Student: The target is the fungal NatC N-terminal methionine N(alpha)-acetyltransferase, possibly just one domain of it. This enzyme family acetylates the N-termini of proteins. The binder is a 92-residue minibinder.
Target sequence: MTDTDAKVVIDENAIVKKDDQTNISYIRYQCEAQLKSLIKLIENDLSEPYSIYTYRYFIHQWPNLCFLAMDGDECVGVIICKLDSHKDRLRGYIAMLAVAKDYRKRRIGSTLVKLAIDEMKANDADEIVLETELTNVGALSLYHRLGFIRDKRLFRYYLNGVDAFRLKLFPKTMTESHRAS
Starting binder sequence: RLIVVMDFAPRRLRERYAAPKRRIEELVRAGDHDGAAAVVREVAADLRARDDDDWLAAIVLAFRETPTPDGSRFELLARSGGDGTWEFDVPR

Modelled complex:
Amino acid sequence: MTDTDAKVVIDENAIVKKDDQTNISYIRYQCEAQLKSLIKLIENDLSEPYSIYTYRYFIHQWPNLCFLAMDGDECVGVIICKLDSHKDRLRGYIAMLAVAKDYRKRRIGSTLVKLAIDEMKANDADEIVLETELTNVGALSLYHRLGFIRDKRLFRYYLNGVDAFRLKLFPKTMTESHRAS
Amino acid sequence: RLIVVMDFAPRRLRERYAAPKRRIEELVRAGDHDGAAAVVREVAADLRARDDDDWLAAIVLAFRETPTPDGSRFELLARSGGDGTWEFDVPR
Repeated sequence: MTDTDAKVVIDENAIVKKDDQTNISYIRYQCEAQLKSLIKLIENDLSEPYSIYTYRYFIHQWPNLCFLAMDGDECVGVIICKLDSHKDRLRGYIAMLAVAKDYRKRRIGSTLVKLAIDEMKANDADEIVLETELTNVGALSLYHRLGFIRDKRLFRYYLNGVDAFRLKLFPKTMTESHRAS
Repeated sequence: RLIVVMDFAPRRLRERYAAPKRRIEELVRAGDHDGAAAVVREVAADLRARDDDDWLAAIVLAFRETPTPDGSRFELLARSGGDGTWEFDVPR
């Protein structure tokens, strides 16, 4: 029983991408059995995670915006998002991105973000927003390469006193603005 | 039972809603779940009325949890992300 706590049962119909170079499969979230594994990954990765009830809220409301990176039966990466209407705009939000330490530098993070971006674009998102620590150079580089721009520096945003950058992607404008220059 | 979530990534939102949080805790201790849910809805409405982006990072929820033979049933009573109610089951 102890070995199954970290493993997730894969429904082959849930697989949205396979990376033959890294042997990583990417799946959509499907069921509560997957939740325990992804929360364990998140809690190991972040100093200030949301509560489990918050993650359940995201996942039950927007299951199609939650993707898991799988090495066989082991969940090694997760992204959790929402897509919500506010002030006549449809706003995507990347609430969580976590990749197991031993699996970093295999493009898992960028692949998860691309999958989330593609799904939010397919659902007509006007913008996609996130915050990350000012000091997280790796995340800042990843998001910059994917077309995110720095929207605002947020002073002492986190409880540990670290500033954040709020980053935004404009899926509709990004395509058109490059043509118009 | 009533479960209330007030997850705020922004430090300034934690400070802004500290008083409503205490009010919710008092109502829950008094067993006034309808009153607590009403305060949660007020906080959620205040968050959605903001002109900045901070509401995206803030989650305010109220659930009613009811035991079932196989686990628990959760009924969403209030949320910051929009309108509507729904239920879901969590297995043991």
What does the site look like?

Tutor: It has two main regions. One is a helix rich in aromatic and polar residues, with Y53, T54, R56, Y57, F58, H60 and Q61, plus E32 on another helix and Y50 and S51 in a loop. The other is a strand region where K82, R91, R166 and K168 mix with acidic D84, E131 and D151, beside the loop residues Y157 and L159. The starting binder sets I3, I59, L61, F74, W86 and F88 on the helix, and D51, D53 and D54 against the basic residues. Everything here, interfaces and outcomes alike, comes from a structural model's predictions, which are plausible but not tested by experiment.

Student: Take V5T/W55F first. V5 is in the binder's first strand, against target Y53, and W55 is in a loop, against D84 and H86. What happens?

Tutor: The design is inferior by the score, so the starting binder remains the incumbent. T5 leaves Y53 and only grazes S51 and T54. F55 keeps H86 but gives up D84 and the hydrogen bond to H86. A plausible reason is lost polarity at 55, since phenylalanine's side chain cannot hydrogen-bond, but the pair doesn't show which mutation matters.

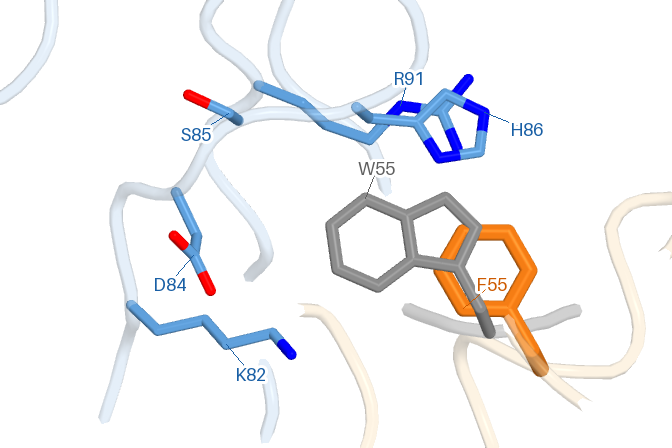
Close-up of W55F, with the old side chain gray, the new one orange and target residues K82, D84, S85, H86 and R91 blue. Only one of the repeated predictions is pictured each time, with dashes for its possible hydrogen bonds; the text counts only contacts that most of the models share.

Student: Now G84S/W86F, in a binder loop. W86 lies on target Y57 and Q61 and hydrogen-bonds to Q61, while G84 has no steady contact. How does the pair do?

Tutor: It is predicted to improve binding, and both mutations carry forward into a new incumbent. F86 loses the hydrogen bond but still covers Y57 and Q61, and reaches H60 as well. S84 makes only a light touch on Q61. Perhaps an aromatic ring is what counts at 86, though the two changes aren't separated.

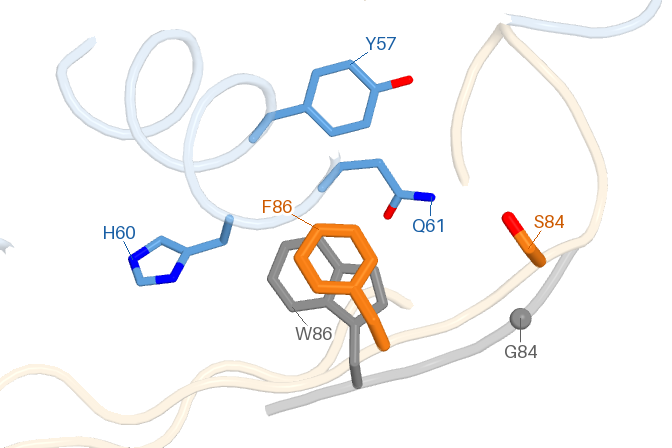
Close-up of W86F and G84S with target residues Y57, H60 and Q61.

Student: On that incumbent, D7F/W55A. D7 is a first-strand residue that sits on target Y50 and hydrogen-bonds to T54, and W55 still holds D84 and H86. What is the result?

Tutor: The pair is predicted to be tolerated, with no real change, so it isn't adopted. F7 stays on Y50 without the hydrogen bond, and A55 touches nothing steadily. Salt bridges from binder D53 to K168 and D54 to R166 also disappear. The contacts alone would suggest a loss, so they don't explain this result.

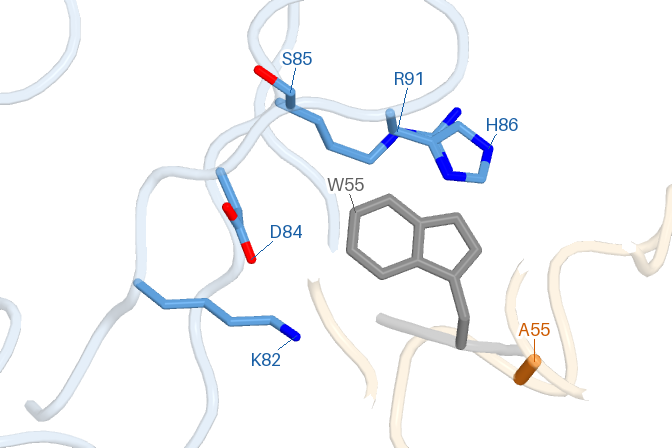
Close-up of W55A with target residues K82, D84, S85, H86 and R91.

Student: L56I/F74W, then. L56 is in the loop, against target R91, Y93 and V129, and F74 is on the third strand, against Y53. Does the design gain?

Tutor: No, it is expected to be a weaker binder, and the incumbent stands. I56 keeps R91 and Y93 and adds K82, but loses V129. W74 keeps Y53 and adds R56. Elsewhere, binder R14 loses its salt bridge with E48. One possibility is that isoleucine's different shape fits less well beside V129, but the larger ring at 74 could equally be at fault.

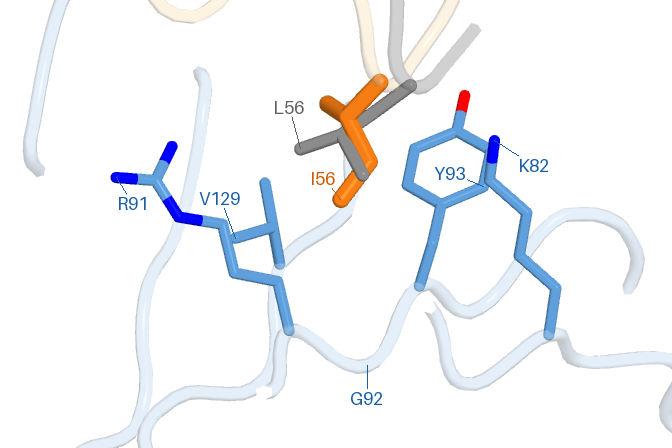
Close-up of L56I with target residues K82, R91, G92, Y93 and V129.

Student: What about A9K/F63M? A9 is a loop residue only grazing target Y157, Y158 and L159, and F63, on the second strand, rests on Y53 and Y57.

Tutor: This design is superior by the score, so K9 and M63 join S84 and F86 in the incumbent. K9 lies against Y50, hydrogen-bonds to Y93 and reaches the backbone of A95 with another hydrogen bond. M63 keeps Y53 but lets go of Y57, which I59 now covers. The likely reason is that lysine is long and polar where alanine is short, though M63 may contribute too.

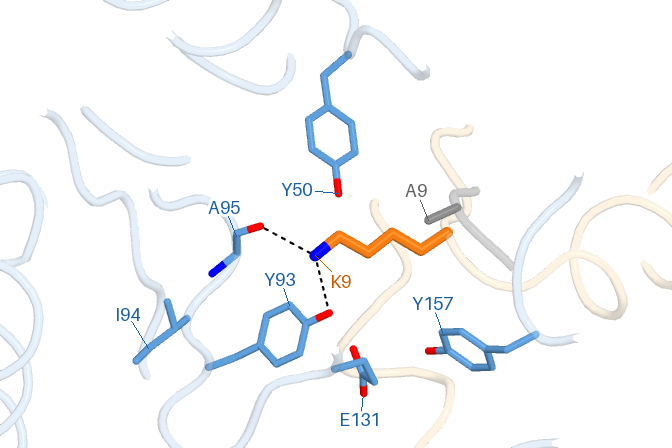
Close-up of A9K with target residues Y50, Y93, I94, A95, E131 and Y157.

Student: Next is L56D/I59Y. L56 is as before, and I59, on the second strand, sits among target T54, Y57 and F58. How does this one fare?

Tutor: It comes out level with the incumbent, which is kept. D56 swaps the nonpolar contact with V129 for salt bridges to K82 and R91, as expected of an acid among basic residues. Y59 holds T54 and F58 and trades Y57 for Y50. Binder R48 loses its hydrogen bonds to S85 and H86, so gains and losses may offset each other.

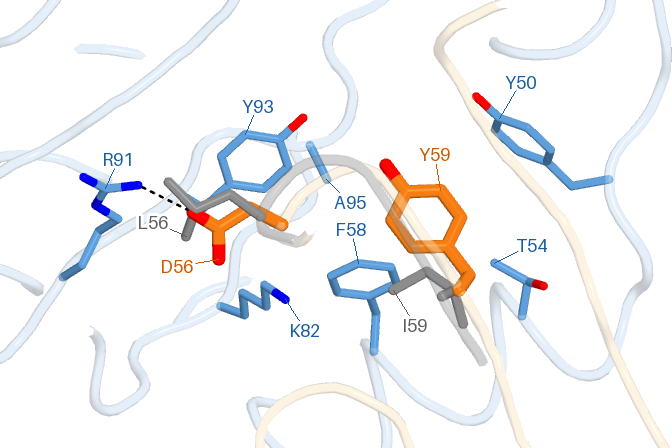
Close-up of I59Y and L56D with target residues Y50, T54, F58, K82, R91, Y93 and A95.

Student: Let's try K9Q/A57L. K9 has the contacts you just described, and A57 is a loop residue lightly touching target Y93, E131 and Y157. What is the prediction?

Tutor: The pair is predicted to be strongly damaging, and the incumbent stays. Q9 keeps only a hydrogen bond to Y50, losing Y93 and A95. L57 settles on Y157, and R48 again loses S85 and H86. Glutamine is shorter than lysine and uncharged, which may explain the lost reach, but A57L could be just as responsible.

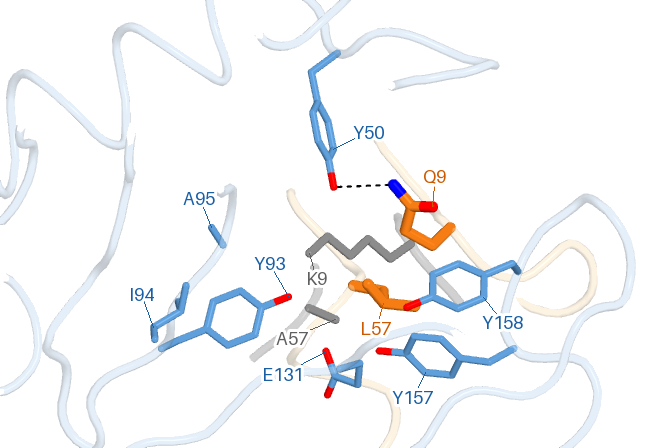
Close-up of K9Q and A57L with target residues Y50, Y93, I94, A95, E131, Y157 and Y158.

Student: And A57L with V90H instead? V90 is on the fourth strand, against target E32 and R56.

Tutor: That is predicted to weaken binding greatly, so neither mutation is kept. H90 looks good on paper, holding both residues and adding hydrogen bonds to them. L57 now lies on E131, and K9 loses its hydrogen bonds to Y93 and A95. A nonpolar leucine beside an acid is a poor match, which makes A57L the likelier suspect, but V90H isn't cleared.

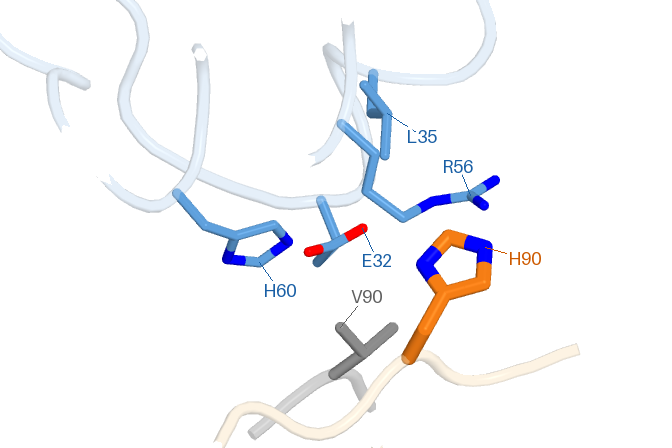
Close-up of V90H with target residues E32, L35, R56 and H60.

Student: Consider D54R/F88H. D54, in the loop, forms a salt bridge with target R166, and F88, on the fourth strand, covers R56 and H60. Which way does it go?

Tutor: Sharply down: it is far inferior by the score, and the incumbent is unchanged. R54 has no steady contact, and H88 keeps H60 but not R56. D53 also loses its salt bridge with R91. Reversing the charge at 54 puts like near like at R166, a probable cost, while histidine is smaller and more polar than phenylalanine. The two effects can't be separated.

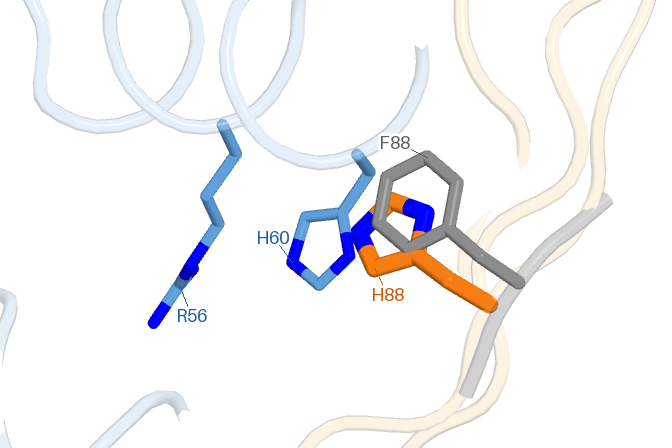
Close-up of F88H with target residues R56 and H60.

Student: D7N/W55T returns to two earlier positions. D7 now hydrogen-bonds to T54 and the backbone of S51. Does the outcome shift?

Tutor: Hardly; the pair is predicted to be tolerated, and the incumbent remains. N7 keeps Y50 but neither hydrogen bond, and T55 merely brushes R91. K9 even swaps Y50, Y93 and A95 for Y157. Losing those K9 contacts therefore doesn't by itself mark a failing design, and the contacts don't account for the even result.

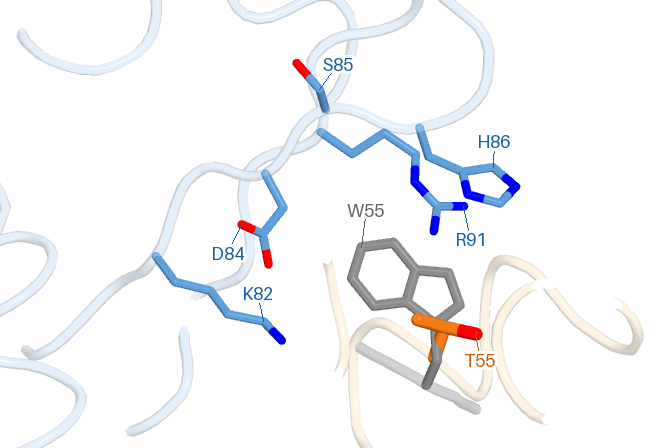
Close-up of W55T with target residues K82, D84, S85, H86 and R91.

Student: How about R50Y/A57R? R50 is a loop residue that just grazes target K87.

Tutor: It is expected to be a much weaker binder, and it is set aside. Y50 of the binder finds no steady contact, and R57 lies on target Y157. K9 loses Y93 and A95, and R48 loses S85. Arginine, like leucine, is far bulkier than alanine, so crowding at 57 is a reasonable guess, with R50Y as a possible accomplice.

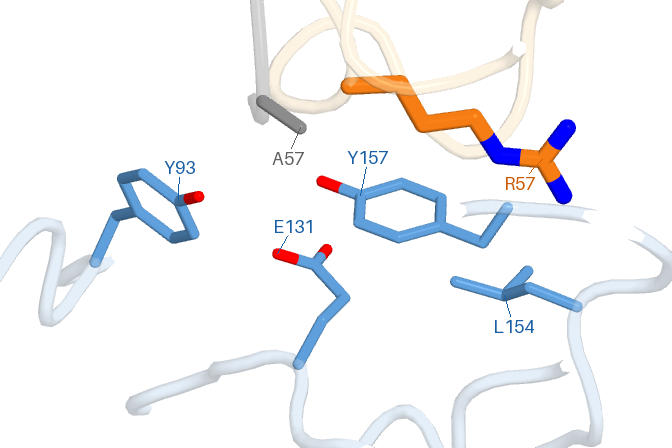
Close-up of A57R with target residues Y93, E131, L154 and Y157.

Student: Then T68S/L76A. T68 is in a loop away from the target, and L76, on the third strand, lightly touches Y57. What does the model say?

Tutor: The design is predicted to be heavily damaging to binding, and the incumbent holds. The model can't place this variant on the target with any confidence, so there are no new contacts to read. Alanine is much smaller than leucine, and the lost bulk may matter, but the contacts can't confirm it.

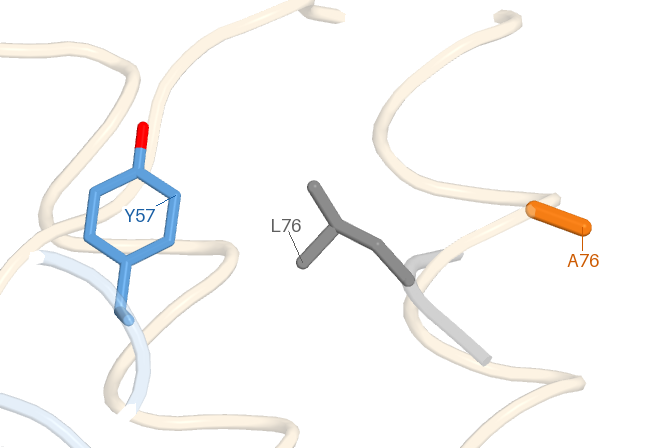
Close-up of L76A, with the variant laid onto the earlier design's pose, and target residue Y57.

Student: Next, I3W/R79Y. I3, on the first strand, rests on target Y53. R79, on the third, lies on Y57, hydrogen-bonds to it and forms a salt bridge with D84. Better or worse?

Tutor: Worse: the pair is predicted to impair binding, and the incumbent stays. W3 still covers Y53, but Y79 has no steady contact. Tyrosine lacks the positive charge that pairs with D84, which probably contributes, though I3W can't be ruled out.

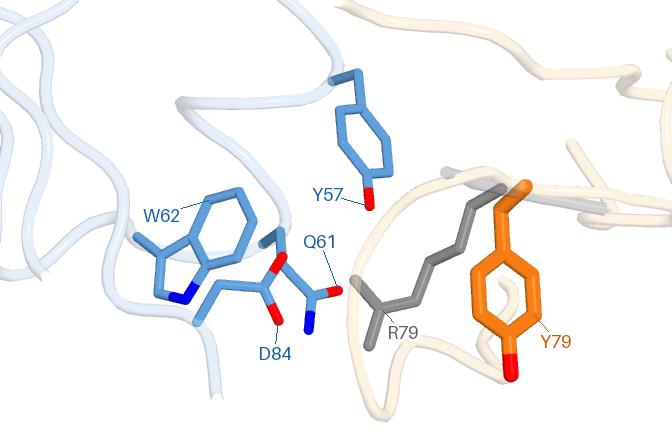
Close-up of R79Y with target residues Y57, Q61, W62 and D84.

Student: What of R1S/F86Y? R1, at the start of the first strand, hydrogen-bonds to target Y53, and F86 covers Y57 and Q61.

Tutor: The score barely moves, so the mutations aren't carried forward. S1 is too short to keep R1's contact, it seems, and Y86 keeps Q61 but not Y57. The ring at 86 survives, which may help the design hold level.

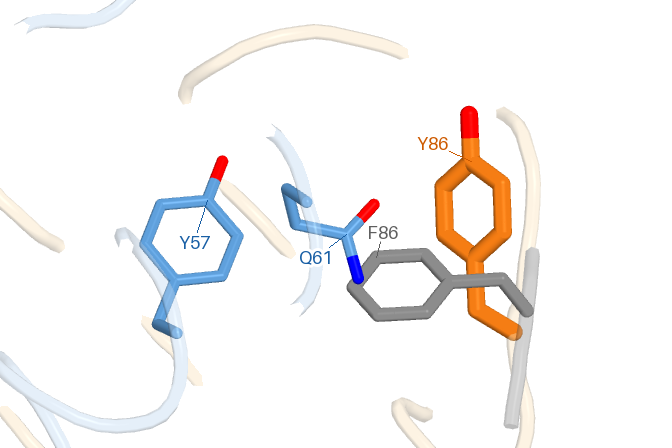
Close-up of F86Y with target residues Y57 and Q61.

Student: And A58L/F88L? A58, on the second strand, grazes target K82, and F88 still covers R56 and H60.

Tutor: It is predicted to be severely damaging, and the incumbent is retained. L88 keeps R56 and H60 and even adds E32, while L58 touches nothing steadily. R48 loses S85 and H86 again. Leucine has no aromatic ring, a possible reason at 88, but A58L may share the blame.

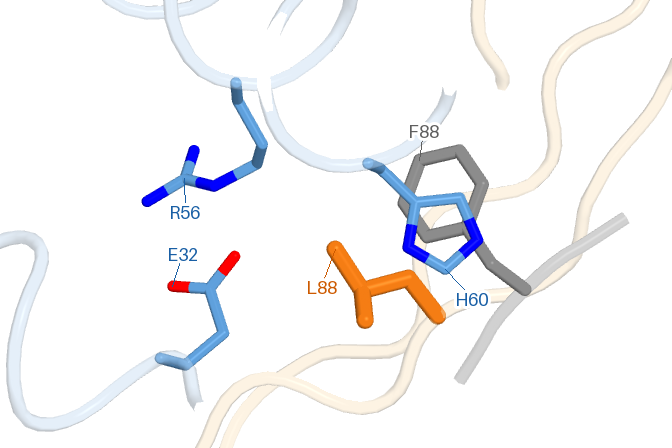
Close-up of F88L with target residues E32, R56 and H60.

Student: Which design is best overall, then?

Tutor: The one carrying G84S, W86F, A9K and F63M, which is predicted to be a stronger binder than the start.
Best binder sequence: RLIVVMDFKPRRLRERYAAPKRRIEELVRAGDHDGAAAVVREVAADLRARDDDDWLAAIVLAMRETPTPDGSRFELLARSGGDSTFEFDVPR

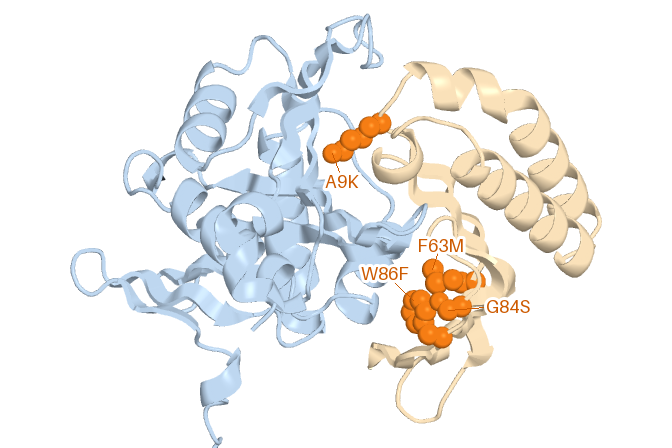
The whole final complex, target pale blue and binder pale orange, with the side chains that differ from the start as orange spheres.

Student: So what does this target want from a binder?

Tutor: The predictions favor aromatic and nonpolar side chains over the helix around Y53, Y57 and H60. At 86, phenylalanine comes with a gain and tyrosine holds level. At 88, keep phenylalanine, since both designs that replace it fall far behind. Position 9 favors a long, positively charged lysine reaching Y50, Y93 and A95.

Opposite the basic residues, the acids at 53 and 54 look well matched, and reversing the charge at 54 is best avoided. R79 suits Y57 and D84. Keep 57 small: leucine and arginine there both accompany large losses, though always with a partner mutation. L76 also looks worth keeping.

Positions 7 and 55 seem more forgiving, because two designs that change both hold level despite lost contacts, although W55F also appears in a losing pair with V5T. Position 56 is unsettled: isoleucine appears in a losing pair, aspartate in a level one. Since every design here changes two residues, testing the mutations singly is the natural way to settle who deserves the credit or blame.